Side-chain changes in a nanobody modelled against an actinomycete PqqD family protein

The site on this PqqD family protein from Actinomycetes posed a problem of mixed chemistry. Hydrophobic side chains lay among amides, hydroxyls and charges, on a surface made up of helices, a strand and loops. A binder had to cover the nonpolar parts while supplying partners for any polar groups it took away from water. All structures, and all gains and losses reported here, were computational estimates rather than measurements.

Target sequence: MPGGSTPVRLHPDVSTTDTDDGTVLLNERTGRYWQLNNTGAHVLRELLDGHQPAAIATGLANRYGIDSQQAERDVSAVIERLRGSELVIS

Starting nanobody (VHH): QVQLVQSGGGLVQAGGSLRLSCAASVRLGSGYAMGWYRQAPGKQRELVADIAYNGRTNYADSGKGRFTISRDNAKNTVYLQMNRLKPEDTAVYYCHAEGFGLNSEDAWGQGTQVTVSS

Predicted starting complex, target first:
């Protein structure tokens, strides 16, 4: 069975601030932060809404007209960086 | 990292036209949007237009109907044709390529001055 439905949530110590150019995430306990651009903010919003990475990548591929494998790699890379920086948990 | 090289700015009289070009110096993937922002003295940088790899365009209201963005994917180049220029269009124009995820992944051109005399 497809088991990729581990929900992604913001880490409990993380605050967010929306900006004109994206979203800033700050883990207030560790001081780790990232400035997401509009594509990163979109991915985060979709993840927090419970969408699977593959569905998010399909949407990006359609919106921008890019290769599906590239979109999947890009989405996976952002998720890995957010998790590795303790900005999201799953 | 994509590097962007701009050309085509300058001084023009009101009502005139200019074409801006922005070429990626190496590979430009079939990635996210490329486009143009501008910044006039004392103002915040604002979007002018962008274009996705598939040709879908988006225009800010200030240039809609006068400006046309286009893309030549074979040359990794985007163009901004600016017609019926007004003194209010005077600004430094920056080419922009949106990276994925983080704003540190975005690329910006060096900026080119466009000056429209009345």

Residues were numbered sequentially along each chain, not by an antibody scheme. In the starting model, the binder's CDR3 ran along target W34 to T39 and reached neighbouring helices, while CDR1 and CDR2 met the region around target Y64. This design was the first lead. Each round applied a pair of edits to the current lead, so no edit was tested alone.

In round 1, the G99->S/N103->G variant was expected to bind far more weakly than the current lead. In the binder's CDR3, the G99 backbone had hydrogen-bonded to target N37 and T39, while N103 had paired backbones with target Q35 and rested against Q35 and N37. The variant could not be placed reliably on the target. Serine restricts the backbone and glycine frees it, so either change may have disturbed the loop.

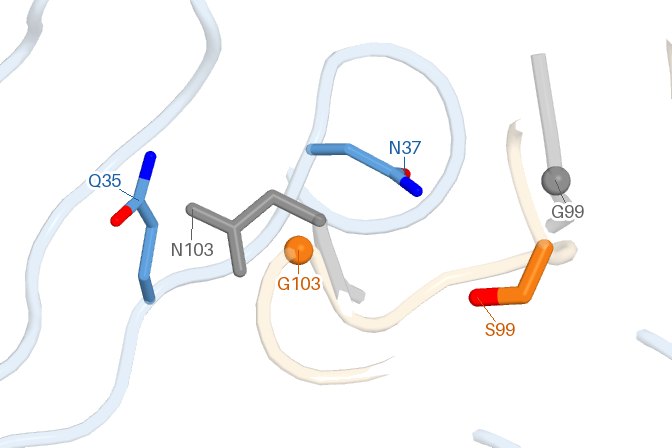
N103->G and G99->S near target Q35 and N37, with old side chains in gray, new ones in orange and target residues in blue. Each close-up shows one of several predicted models, with close polar atoms joined by dashes; the description keeps to bonds found in a majority of the models.

Round 2 assessed Y53->V/E98->S, and predicted binding was much weaker. Binder Y53, in CDR2, had only grazed target Y64 and G65, whereas E98, in CDR3, had lain against target T39. No dependable complex emerged. Serine lacks the reach and charge of glutamate, which may have left that polar stretch of the target poorly matched.

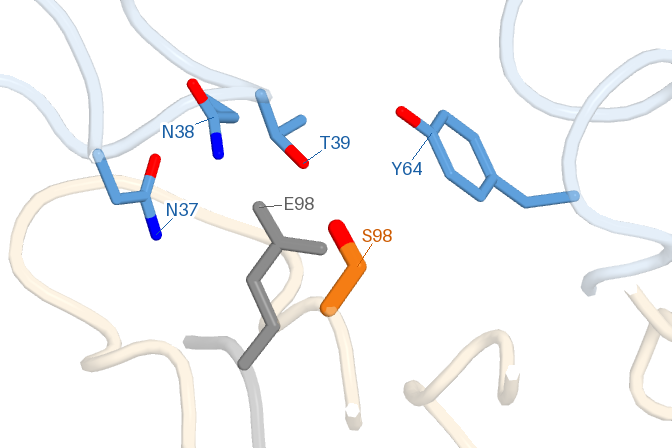
E98->S with target N37, N38, T39 and Y64.

The entry for round 3, N54->L/L102->S, was a large predicted regression. Binder N54, in CDR2, had rested on target Y64 and G65. Binder L102, in CDR3, had covered target W34 and hydrogen-bonded to N37 through its backbone. The variant's position was uncertain, but serine would be a poor substitute for leucine against an indole ring, and leucine offers none of asparagine's polar groups.

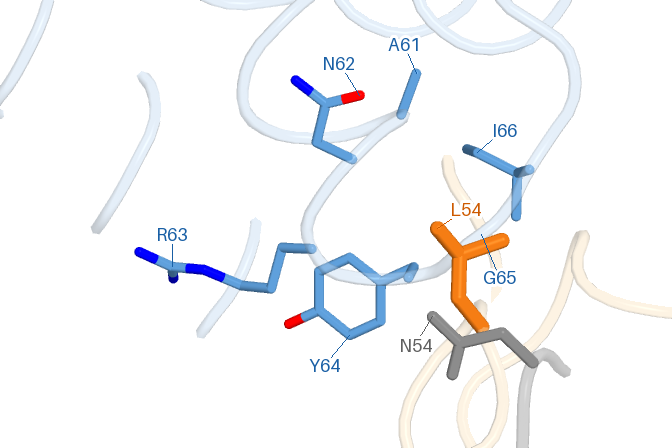
N54->L laid onto the earlier design's pose, beside target A61 to I66.

Round 4 altered the binder by R56->S/G101->Q, and its modelled grip loosened greatly. Binder R56, in CDR2, had merely brushed target R63. Binder G101, in CDR3, had sat close to target N37 and T39, bonding to both through its backbone. The model settled on no trustworthy arrangement, possibly because a side chain was hard to accommodate at so close an approach.

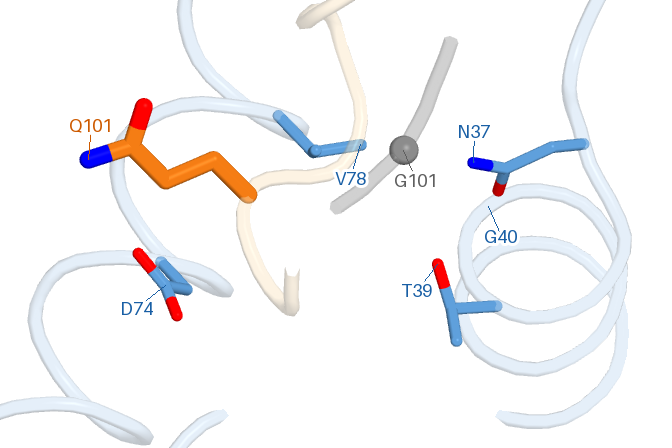
G101->Q laid onto the earlier design's pose, with target N37, T39, G40, D74 and V78.

In round 5, Y32->G/F100->V gave a far worse predicted binder. Binder Y32, in CDR1, had lain against target T39, Y64, I66 and D74, with a hydrogen bond to D74. Binder F100, in CDR3, had filled a largely nonpolar pocket formed by target T39, V43, L60, D74, V75 and V78. Removing both rings probably took away much of the buried surface, and no credible binding mode remained.

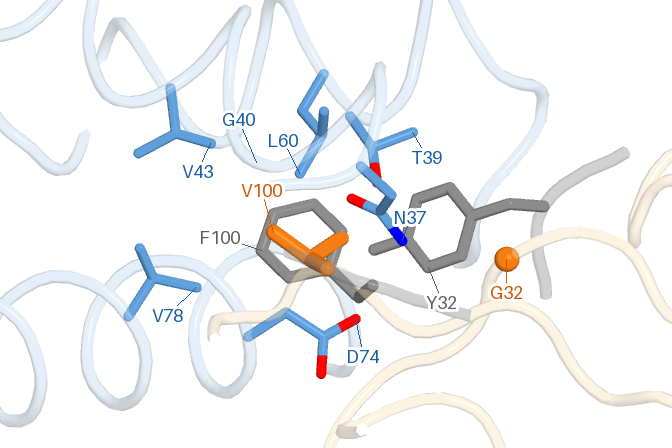
F100->V and Y32->G with target T39, V43, L60, D74 and V78.

In round 6, the G31->W/N103->A variant was expected to bind far more tightly, and it became the current lead. Binder G31, in CDR1, had skimmed target I66, and the tryptophan made no lasting target contact. Binder A103 gave up the contact with target N37 but kept both the packing and the backbone pairing with Q35, so the amide appeared dispensable.

New contacts arose elsewhere. In the binder's framework, Y37 met target D21 and R45 formed a salt bridge with it, while binder E98 gained a hydrogen bond to target N38. The nanobody may have settled differently on the site, although the contacts did not reveal which edit was responsible.

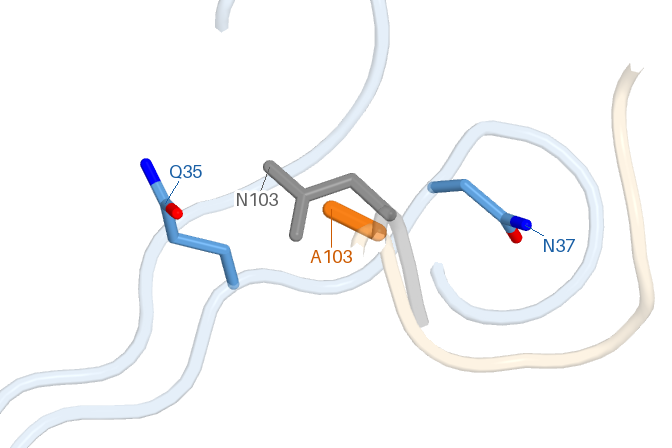
N103->A with target Q35 and N37.

Round 7 assessed E98->S/A103->N, and predicted binding fell far below that of the current lead. Binder E98 had by then been lying along target N37, N38 and T39, hydrogen-bonding to N38 and to the backbone of N38 and T39. The variant had no well-defined placement. Serine was probably too short to sustain those bonds, though the return of asparagine beside target Q35 could also have contributed.

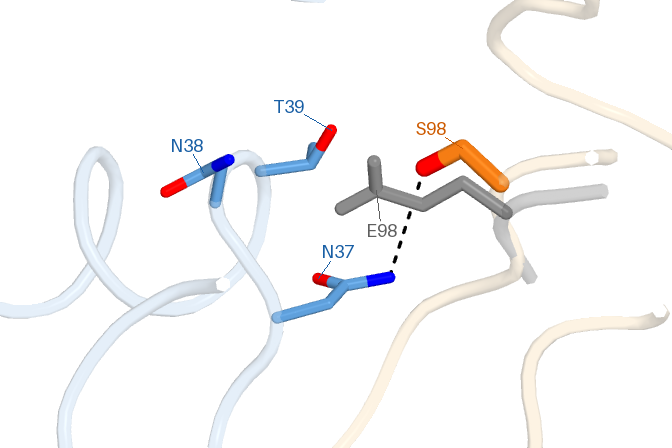
E98->S with target N37, N38 and T39.

The entry for round 8, Y32->I/Y53->F, was a steep predicted decline. Binder I32 still touched target T39, Y64 and I66 but lost D74, having no hydroxyl to offer the carboxylate. Binder Y53 had rested on target I66, whereas F53 only skirted Y64, G65 and I66. Binder E98 also lost its hydrogen bond to target N38 and its packing against T39. Hydrophobic contact alone seemed insufficient at position 32.

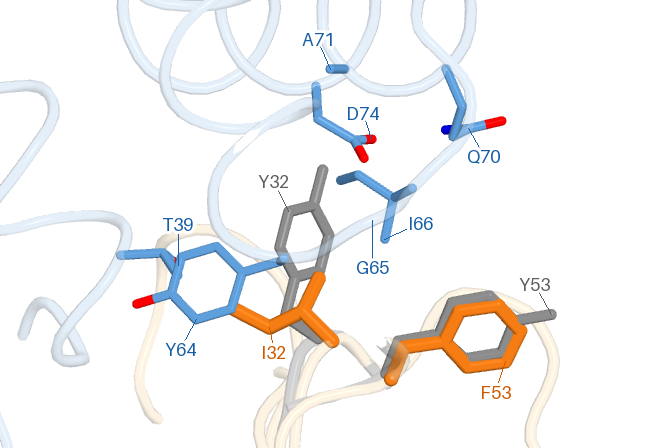
Y32->I and Y53->F with target T39, Y64, G65, I66 and D74.

Round 9 changed the binder by Y53->V/G101->Y, which greatly weakened its computed hold. Binder V53 preserved the contact with target I66. Binder Y101 kept the backbone pairing with target N37, reached V78 and hydrogen-bonded to R81, but lacked glycine's other bonds to N37 and T39. Binder Y37 also left target D21, and N54 lost its hydrogen bonds to the backbone of target R63 and Y64. The added bulk may have pushed the binder out of its seat.

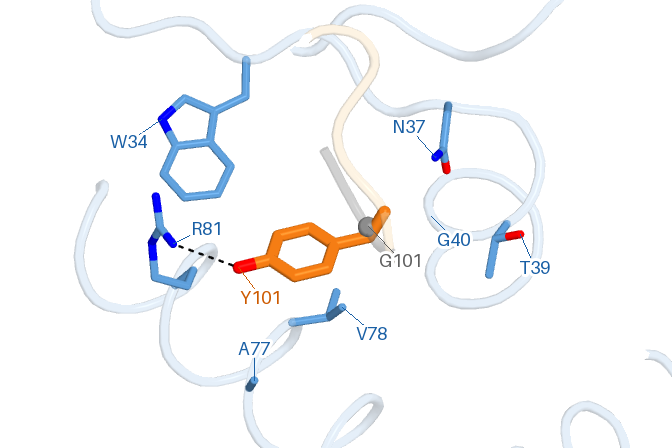
G101->Y with target N37, T39, G40, V78 and R81.

In round 10, Y53->G/E98->D gave a better predicted binder, which became the current lead with the round 6 edits retained. Binder G53 traded the contact with target I66 for a backbone-to-backbone hydrogen bond with Y64. Neighbouring N54 lost its own such bond with target Y64 but gained one to the backbone of N62.

Binder D98 let go of target N38, hydrogen-bonded to N37 and T39, and kept a bond to the T39 backbone, while binder G99 lost its bonds to N37 and T39. The shorter acid plausibly took over those partners, and glycine may have let CDR2 lie closer, but their contributions could not be separated.

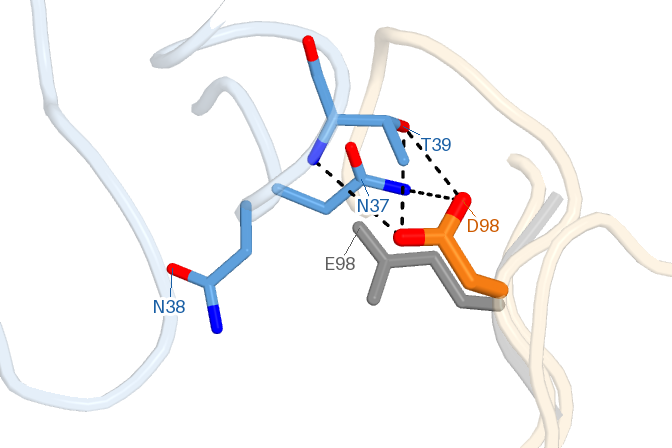
E98->D with target N37, N38 and T39.

In round 11, the F100->L/G101->Q variant was expected to bind much more weakly than the current lead. Of the target pocket that F100 had filled, L100 touched only D74. Binder Q101 reached target G40 and V78 and kept the backbone pairing with N37, but lost the other bonds to N37 and T39. The framework also came away from target D21. Gains elsewhere, including a salt bridge from binder E105 to target R81, apparently could not offset these losses.

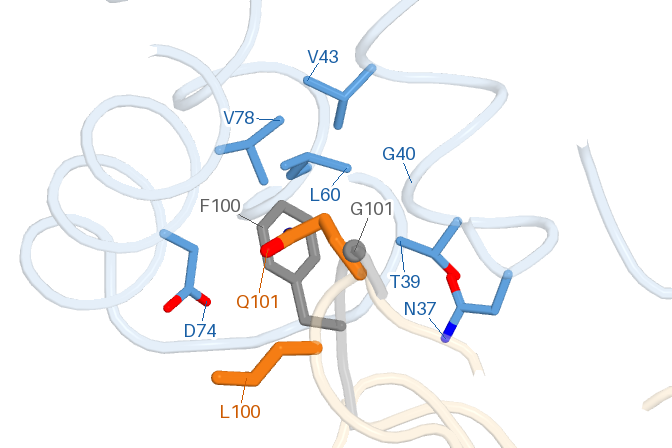
G101->Q and F100->L with target N37, T39, G40, V43, L60, D74 and V78.

Round 12 assessed R56->P/D106->E, and predicted binding dropped sharply. Binder R56 had been marginal, near target R63, while D106, in CDR3, had rested against target N37 and hydrogen-bonded to it. The variant could not be positioned with confidence. Proline may have distorted CDR2, or the longer acid may have overshot its partner.

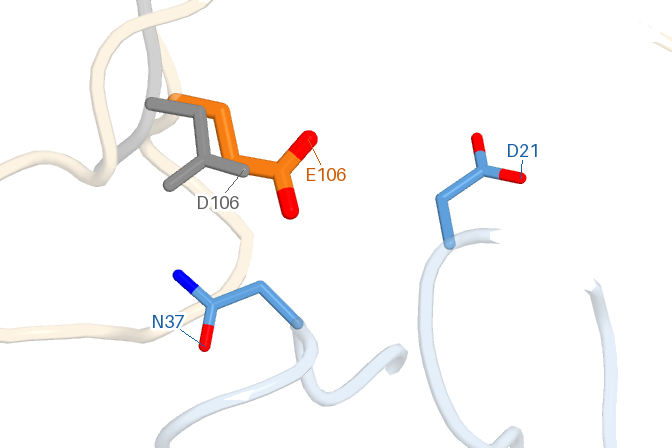
D106->E laid onto the earlier design's pose, with target D21 and N37.

The entry for round 13, Y32->N/F100->A, was a large predicted setback. Binder Y32 had by this stage also reached target L60, which lined the F100 pocket as well. As in round 5, replacing both rings left no reliable complex. Asparagine can form hydrogen bonds but probably lacked the reach and surface of tyrosine, and alanine could fill little of the pocket.

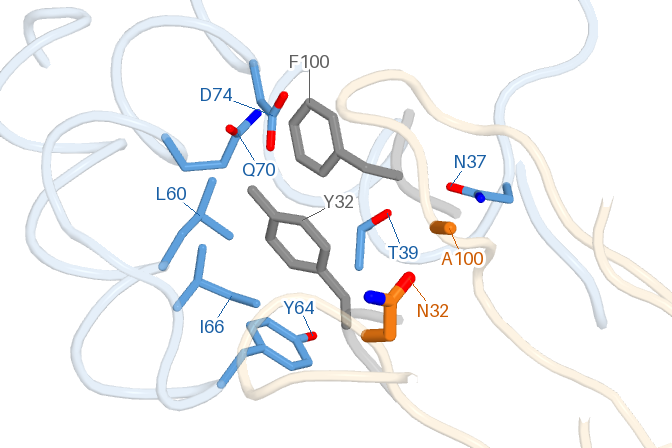
F100->A and Y32->N laid onto the earlier design's pose, with target T39, L60, Y64, I66 and D74.

Round 14 altered the binder by Y32->K/D106->I, and its modelled grip slackened greatly. The variant's placement was unresolved. Lysine might in principle pair with target D74, but it would put a charge where binder Y32 had met target L60, Y64 and I66. The isoleucine side chain could not replace the hydrogen bond from binder D106 to target N37.

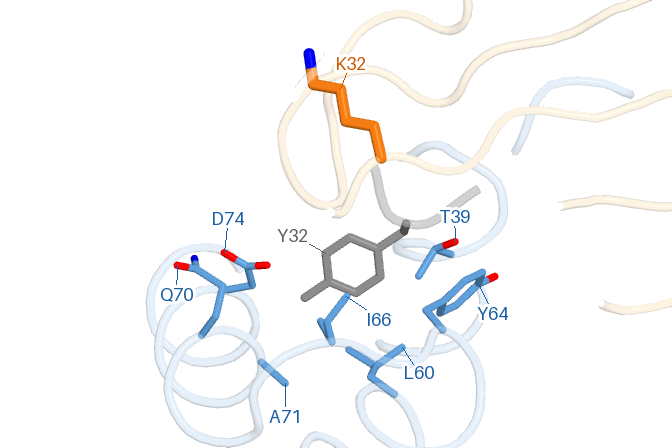
Y32->K with target T39, L60, Y64, I66 and D74.

In round 15, G53->R/G101->V gave a far poorer predicted binder. Binder R53 rested on target I66 but forfeited the backbone bond with Y64. Binder V101 behaved like the glutamine of round 11, touching target G40 and V78 and keeping the pairing with N37 while shedding the other bonds to N37 and T39. Binder E105 again bridged to target R81. The new side-chain contacts seemed a poor exchange for close backbone bonding.

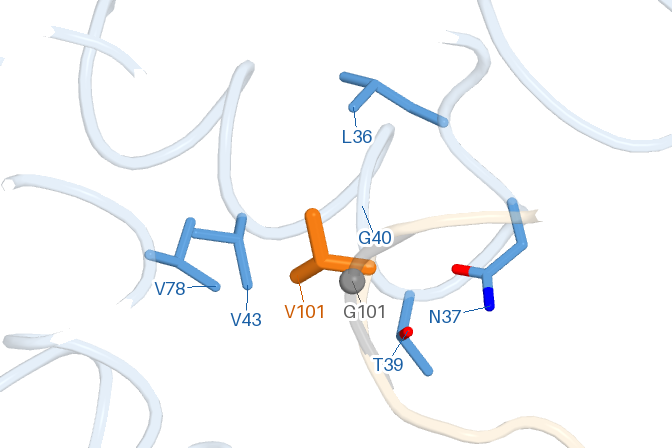
G101->V with target N37, T39, G40 and V78.

In round 16, the F100->I/A103->G variant was expected to bind far less tightly. Like leucine, binder I100 touched only target D74. Binder G103 lost the backbone pairing with target Q35 and made only glancing contact with Q35 and R81, while G101 lost its pairing with target N37. Despite some gains, such as binder L102 meeting target L36, the pattern suggested that CDR3 had slipped from both the pocket and the strand.

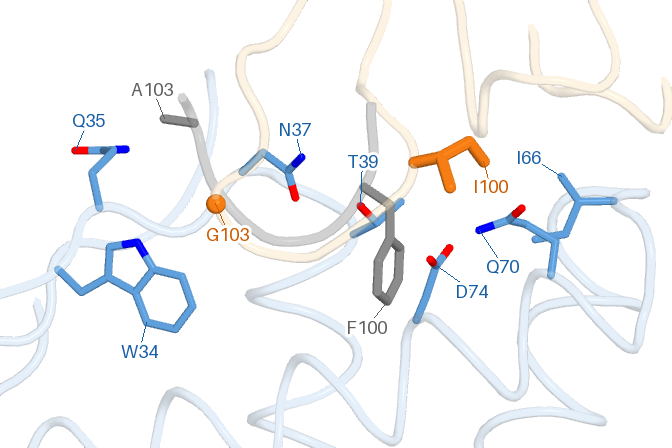
F100->I and A103->G with target Q35, N37, T39 and D74.

Round 17 assessed Y32->R/N54->Y, and predicted binding was much weaker than for the current lead. Binder N54 had hydrogen-bonded to the backbone of target N62 and R63 while resting on Y64 and G65. No convincing complex was obtained. Tyrosine was probably too large to reproduce that fit, and arginine, like lysine, brought a charge into the largely nonpolar surroundings of binder Y32.

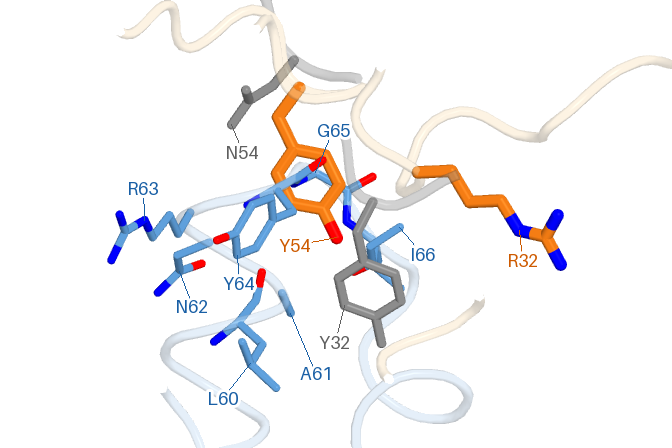
N54->Y and Y32->R laid onto the earlier design's pose, with target L60 to I66.

The best design overall was that of round 10, carrying G31->W/Y53->G/E98->D/N103->A. It was predicted to bind far better than the starting nanobody, and its interface was modelled with confidence.

Final sequence: QVQLVQSGGGLVQAGGSLRLSCAASVRLGSWYAMGWYRQAPGKQRELVADIAGNGRTNYADSGKGRFTISRDNAKNTVYLQMNRLKPEDTAVYYCHADGFGLASEDAWGQGTQVTVSS

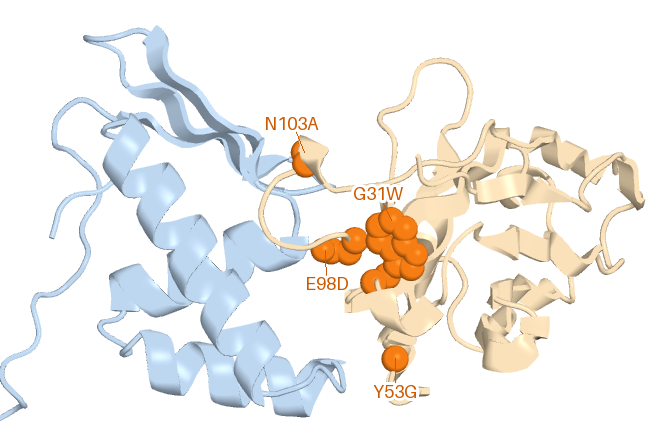
The final complex, with the target in pale blue, the binder in pale orange and side chains that differ from the start as orange spheres.

Within the limits of paired edits, the predictions favored an aromatic core on the binder: F100 in the pocket lined by target V43, L60, V75 and V78, and Y32 against target L60, Y64 and I66 with a hydrogen bond to D74. Around it they favored small residues where backbones met, namely binder G101 at target N37, G53 at Y64 and A103 at Q35. The polar parts of the target were matched by short polar side chains, with binder D98 and D106 at N37 and binder N54 at the backbone of N62 and R63. Binder L102 covered target W34, and framework Y37 and R45 engaged target D21. Binder W31 had no demonstrated role at the interface.

The changes to avoid, on these predictions, were aliphatic replacements for F100, smaller or charged replacements for Y32, any of the tested side chains at 101, serine at 98, glycine at 103 and hydrophobic bulk at 54. Added side-chain contact was not favored when it came at the cost of the pocket or the backbone hydrogen bonds.